User: The target is a PH (Pleckstrin Homology) domain-containing protein from the Terrabacteria group, and the binder is a 74-residue minibinder.

Target: MAKYEKRLKGNFDELLNWLHRDITEGSLSASYEDGSSITMGNARMAVRVYERYSMTGKNRVSMNITLLEVEDDLFITAITSGGSQAVFFKINTLGEEAFLEEFINSLNRYINHRQG

Starting design: SAEEVIKKWSAILSSEIEAFGAQLDFLQRLYNENKSEENKKVIELSAKITTEIFIRQFKKKVKEFLKELEEALS

Modelled complex:
Amino acid sequence: MAKYEKRLKGNFDELLNWLHRDITEGSLSASYEDGSSITMGNARMAVRVYERYSMTGKNRVSMNITLLEVEDDLFITAITSGGSQAVFFKINTLGEEAFLEEFINSLNRYINHRQG
Amino acid sequence: SAEEVIKKWSAILSSEIEAFGAQLDFLQRLYNENKSEENKKVIELSAKITTEIFIRQFKKKVKEFLKELEEALS
């Protein structure tokens, strides 16, 4: 399991669509597997699950993204899981870390684009 | 072999459970930081939705495991 969390300013729908496009059609090349969302008063939440094959193509790695908007703040998590490729002493993490790093890069591009 | 299938899926399913725990821990921390009843309700509903998604996804993975195990035993 690998995890990334961040608090940021932004637009909820814009960020969610940015990540979806980049993950499914862009550089990460993953499939959208499941998701749900809620809106209640000044708060919004979405959960989306994406999957892709690991570096050897023998195992799938899942990424769960949670985006929560409370007032003017966005809170995002990305958590990768399901890596099973046995490497002598570091099993279960290489595909998870790689998928998460690509997510972090996509999020950073959004932040930079929004500032620019 | 069946032994290899069990070892593989033990690692996969354990990782999925750890990830679910981390999602709940994140929501718990946000819940404890918020004083607004409205925000707390959204976080509570977020926990319900996160759990429903976990159940759907975990069920799919367990079914995949069973299929691979049956093939290895045949």

How does the binder sit?

Reply: Two helices lie across the target's strands. The first hydrogen-bonds to target Asn64, Ser81, Gly82 and Glu96. The second covers target Ile38, Met40, Met45 and Val47, with salt bridges farther along. All structures and outcomes here are computed, not measured. Each mutant is built on and compared with the incumbent, the best design so far.

User: Is the effect of Ala11Gly on affinity positive, negative or null?

Reply: Null, as predicted. Binder Ala11, in the first helix, has no stable contact to lose, and glycine only grazes target Ser84.

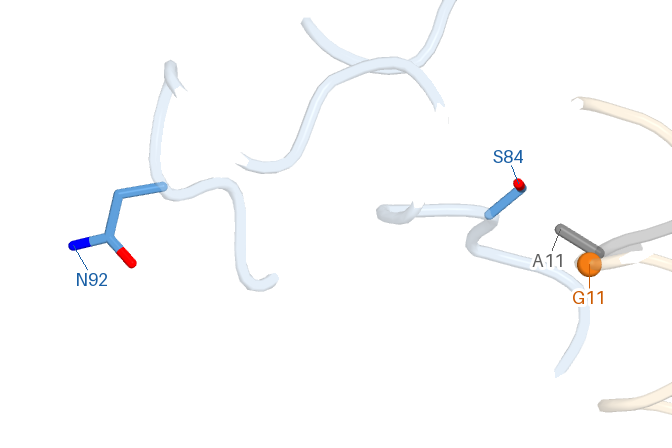
Ala11Gly near target Ser84 and Asn92, with the old side chain gray, the new one orange and target residues blue. In every panel, a dashed line is a polar contact in that particular model; the discussion ignores those that don't recur across predictions.

User: Is the Lys41His mutant going to bind worse?

Reply: No, about equally in the model. On the second helix, histidine rests against target Met40, which lysine only brushes, without evident benefit.

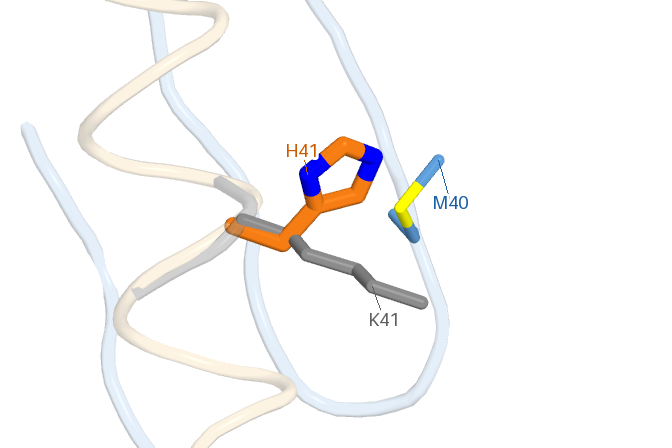
Lys41His beside target Met40.

User: Is Glu16Asp likely to hurt the interaction?

Reply: No, it is predicted to help, and this mutant becomes the incumbent. Aspartate keeps the first helix's hydrogen bond to target Ser81 and adds one to the Gly82 backbone. The shorter side chain probably positions its carboxylate better.

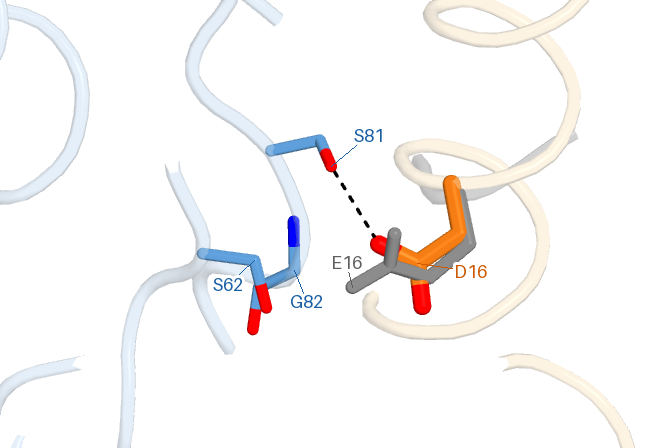
Glu16Asp with target Ser62, Ser81 and Gly82.

User: Which way does Ile49Val move affinity?

Reply: Neither way appreciably, by prediction. Both side chains reach target Ile38 from the second helix, so the extra carbon seems dispensable.

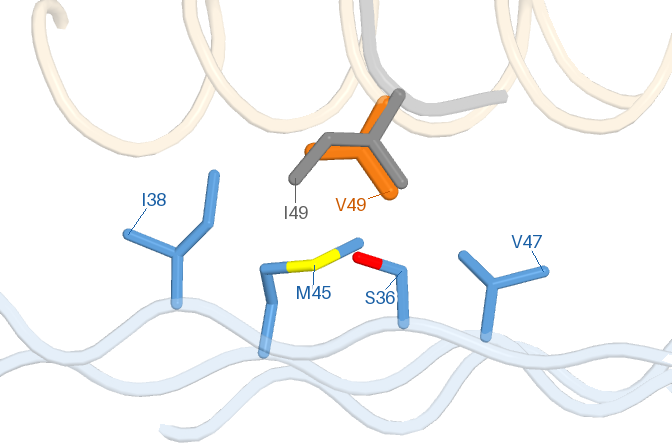
Ile49Val with target Ile38, Met45 and Val47.

User: Does Ile49Thr bind worse?

Reply: No, computed binding is similar. Threonine trades target Ile38 for Met45, suggesting that this position tolerates some polarity.

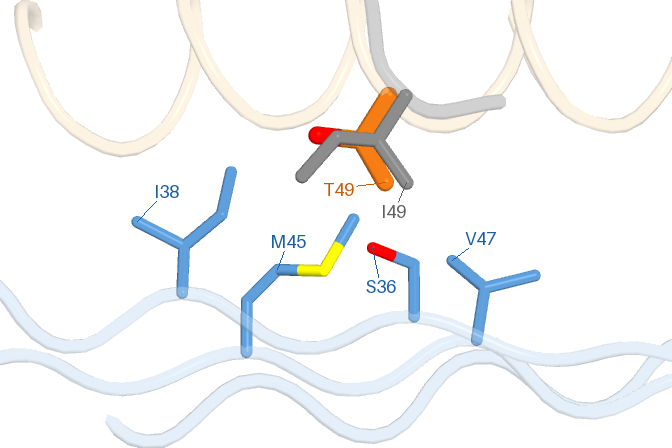
Ile49Thr with target Ile38, Met45 and Val47.

User: Would Ser15Leu with Phe26Tyr hurt?

Reply: Yes, predicted binding is far worse. Binder Ser15 hydrogen-bonds to target Glu96 and the Gly82 backbone. Leucine merely leans on Gly82, and binder Asp16 loses its bond there too. Farther along the first helix, tyrosine keeps target Glu5 and Thr77 but loses Phe75. Either substitution could be responsible.

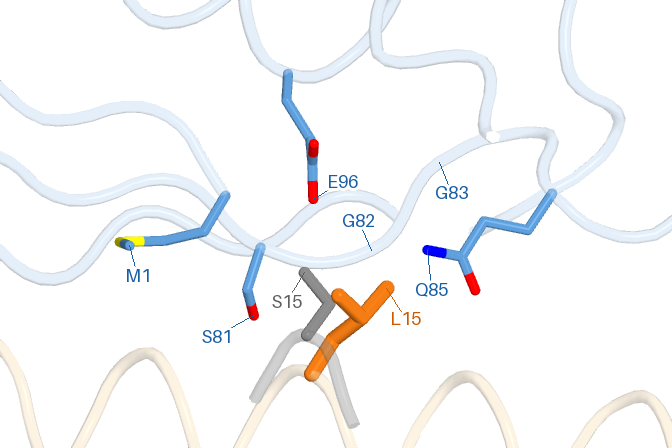
Ser15Leu with target Ser81, Gly82 and Glu96.

User: Is Ala19Met positive, negative or null?

Reply: Null in the model. This first-helix alanine touches target Met1, while methionine reaches Asn64, Ile79 and Ser81. Binder Ile12 loses contacts and binder Ser15 switches from target Gly82 to Ser81, perhaps offsetting the added packing.

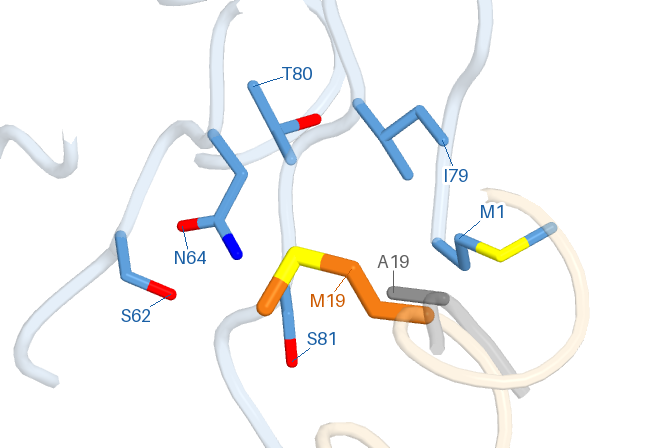
Ala19Met with target Met1, Asn64, Ile79 and Ser81.

User: Will Lys35Phe bind worse?

Reply: No, it is predicted to bind better and becomes the incumbent. Lysine, in the loop between the binder's helices, has no lasting partner. Phenylalanine settles against target Val70, Glu71 and Phe75, plausibly burying a largely hydrophobic patch. Binder Glu33 also gains a salt bridge to target Arg7.

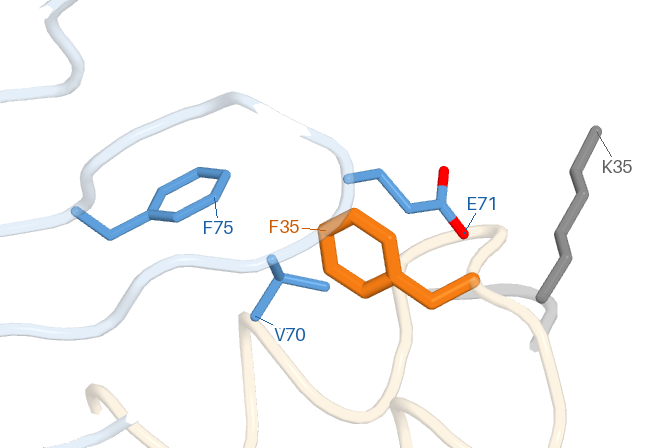
Lys35Phe with target Val70, Glu71 and Phe75.

User: Is Lys41Phe likely to hurt?

Reply: No, the modelled interaction stays about the same. Like histidine, phenylalanine meets target Met40 more fully than lysine does, which apparently adds little.

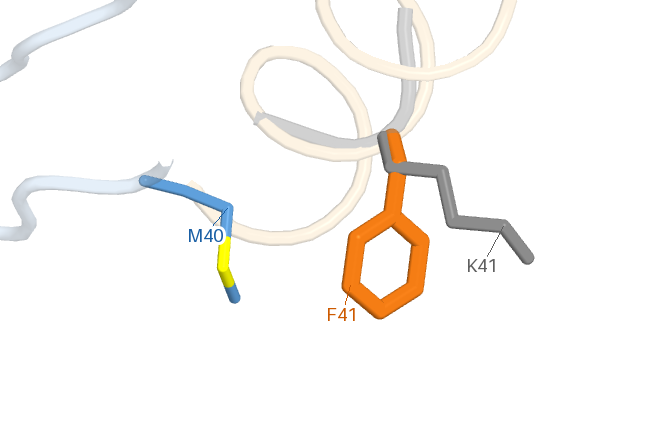
Lys41Phe beside target Met40.

User: What is the effect of Ser15Trp on affinity?

Reply: Negative, by prediction. Tryptophan lies against target Gly82 and Gly83 but replaces neither of serine's hydrogen bonds, and binder Asp16 again loses its backbone bond. Bulk seems a poor substitute for those polar links.

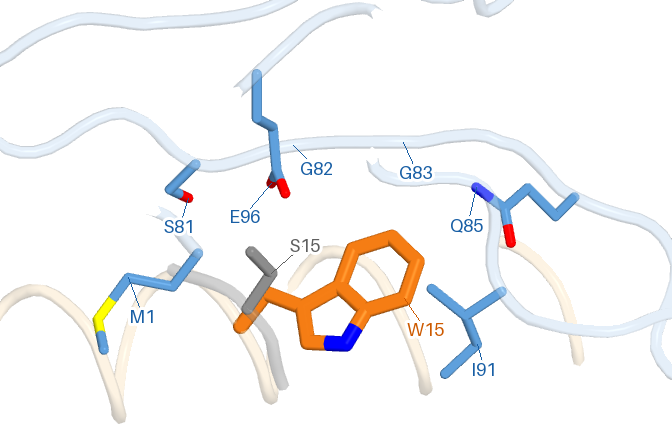
Ser15Trp with target Gly82, Gly83 and Glu96.

User: Is Ile53Tyr going to bind worse?

Reply: Yes, far worse in the model. On the second helix, isoleucine fits against target Asp34, Gly35 and Val47. Tyrosine keeps Asp34 but exchanges the others for Val49, while binder Gln23 and Gln57 lose hydrogen bonds to target Asn64 and Asp34, respectively. The ring may be too large for this spot.

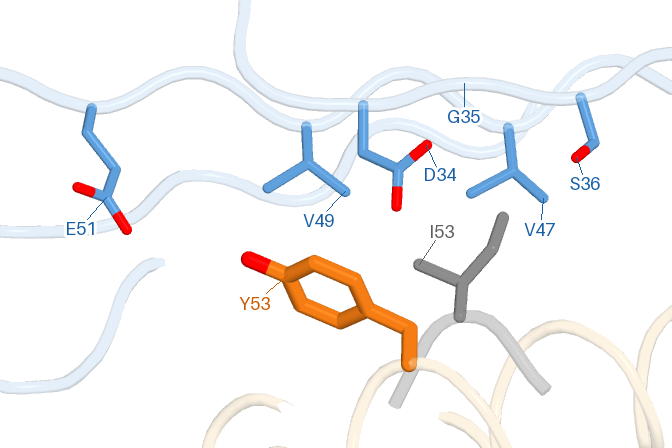
Ile53Tyr with target Asp34, Gly35, Val47 and Val49.

User: Would Ser15Gln harm the interaction?

Reply: Yes, it is expected to. Glutamine bonds to the backbone of target Met1 instead of Gly82 and Glu96, and binder Asp16 loses its bond to target Gly82. Polarity alone appears insufficient without serine's short reach.

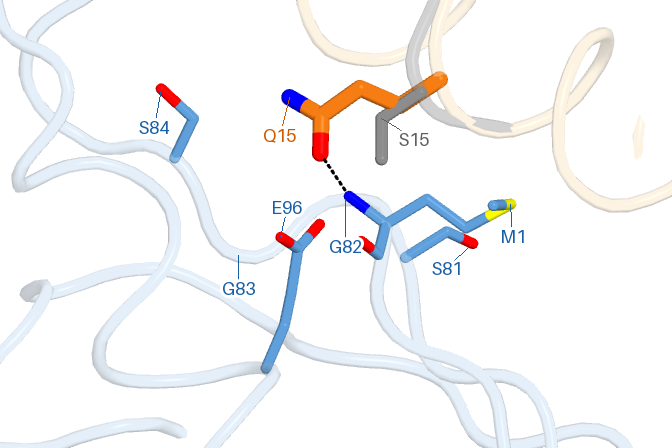
Ser15Gln with target Met1, Gly82 and Glu96.

User: Is Ala19Phe with Gln57Tyr positive, negative or null?

Reply: Strongly negative, as computed. Phenylalanine gains packing around target Asn64 and Ile79. On the second helix, tyrosine swaps glutamine's bond to target Asp34 for bonds to Glu51 and Arg60. However, binder Ser15 and Asp16 lose their respective bonds to target Glu96 and Ser81. Those losses may outweigh the gains, though neither substitution can be singled out.

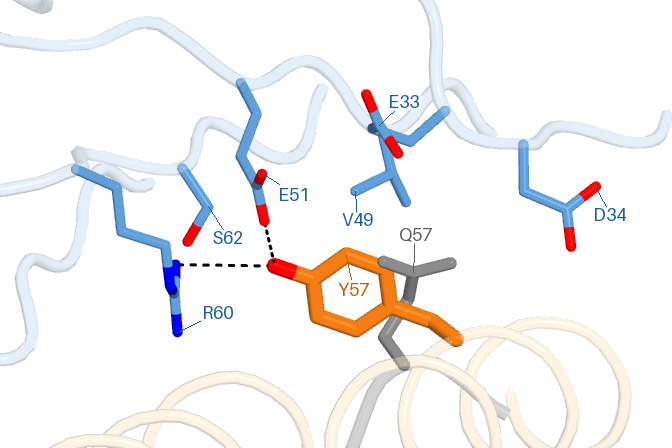
Gln57Tyr with target Asp34, Val49, Glu51 and Arg60.

User: Does Leu45Glu bind worse?

Reply: No, about equally by prediction. This second-helix leucine touches target Ile38, and glutamate touches both Ile38 and Met40, perhaps using its carbon stem while leaving the charge exposed.

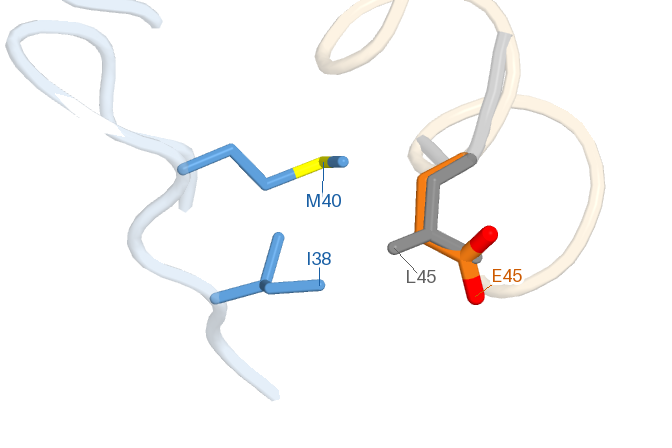
Leu45Glu with target Ile38 and Met40.

User: Is Phe26Trp with Thr50Gln likely to hurt?

Reply: No, the pair is predicted to help, and both enter the incumbent. Tryptophan retains target Glu5, Thr66, Phe75 and Thr77 and adds Ile76. On the second helix, threonine only skims target Met45 and Val47, whereas glutamine presses on Val47 and hydrogen-bonds to Asn64 and Thr66. Binder Gln23 gives up its bond to target Asn64. Broader packing, new polar bonds or both could explain the gain.

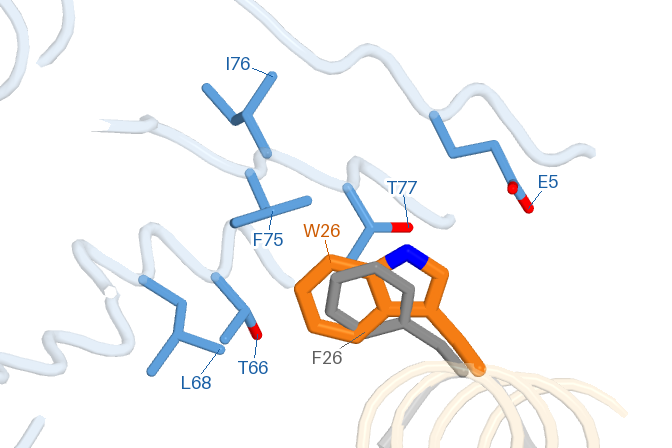
Phe26Trp with target Glu5, Thr66, Phe75, Ile76 and Thr77.

User: Does Ser46Met raise or lower affinity?

Reply: Predicted affinity hardly moves. From the second helix, serine touches target Met45, while methionine also reaches Ile38, Ala46, Val47 and Thr66. Contacts with target Glu71 disappear around the binder's loop, possibly cancelling any benefit.

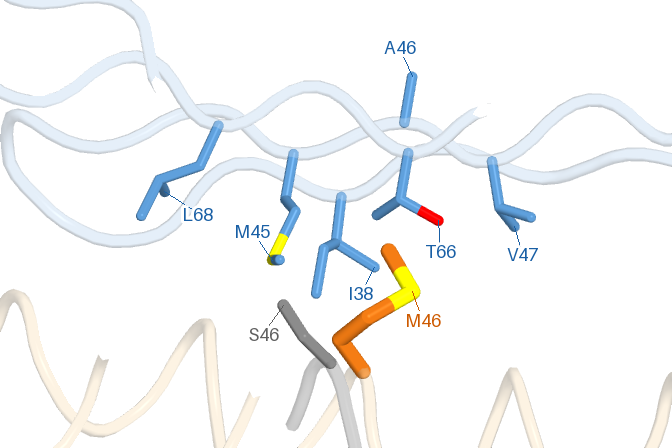
Ser46Met with target Ile38, Met45, Val47 and Thr66.

User: Will Trp26Phe with Phe35Thr bind worse?

Reply: Yes, worse in the model. Phenylalanine at binder position 26 holds only target Glu5 and Thr77, and threonine abandons the patch at target Val70, Glu71 and Phe75. Reduced aromatic packing is a likely cause, but each substitution's share is unknown.

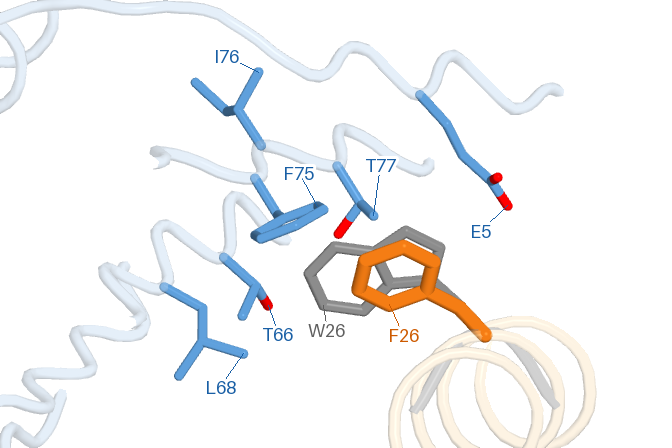
Trp26Phe with target Glu5, Phe75 and Thr77.

User: Would Asn39Val hurt the interaction?

Reply: No, it is expected to stay much the same. Early in the second helix, valine keeps contact with target Val70 but loses asparagine's hydrogen bond to Glu71, which seems nonessential.

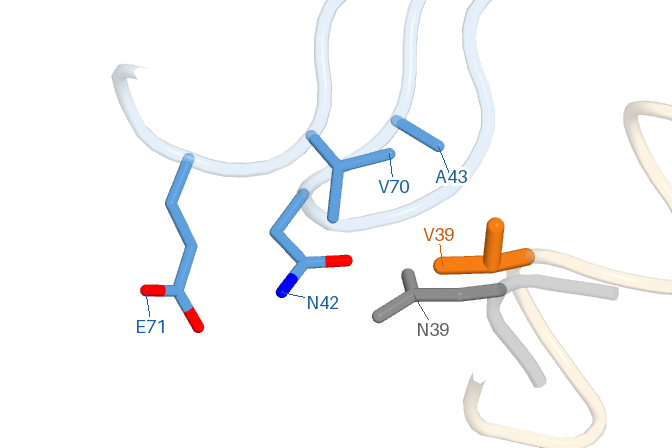
Asn39Val with target Val70 and Glu71.

User: Which design is best overall, and what does this target want?

Reply: The best carries Glu16Asp, Phe26Trp, Lys35Phe and Thr50Gln. It is predicted to bind far better than the start, with a confidently modelled interface.

Final design: SAEEVIKKWSAILSSDIEAFGAQLDWLQRLYNENFSEENKKVIELSAKIQTEIFIRQFKKKVKEFLKELEEALS

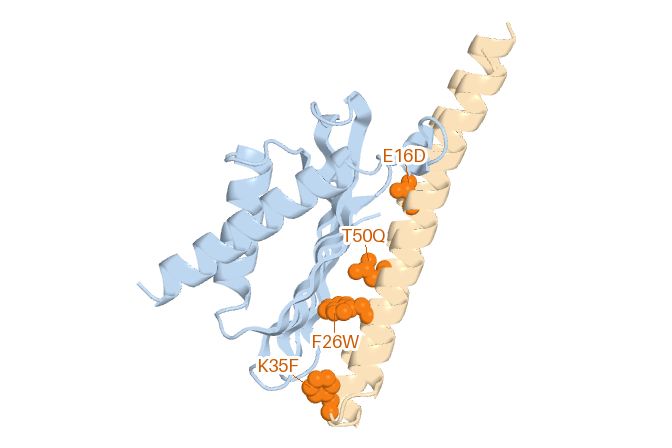
The final complex, with the target pale blue, the binder pale orange and side chains that differ from the start as orange spheres.

The predictions favor short polar side chains, binder Ser15 and Asp16, facing target Ser81, Gly82 and Glu96. They also favor aromatic coverage around target Phe75. Binder Phe35 helps on its own, while Trp26 is supported together with Gln50, which bonds to target Asn64 and Thr66. Against target Gly35 and Val47, they prefer the binder's compact, hydrophobic Ile53 to tyrosine.

Binder positions 11, 39, 41, 45, 46 and 49 tolerate the substitutions tried, as position 19 does methionine, so extra contact alone is not enough. The predictions argue against larger residues at binder position 15, tyrosine at 53, and Phe19 combined with Tyr57. In each case, added bulk comes with the loss of existing hydrogen bonds.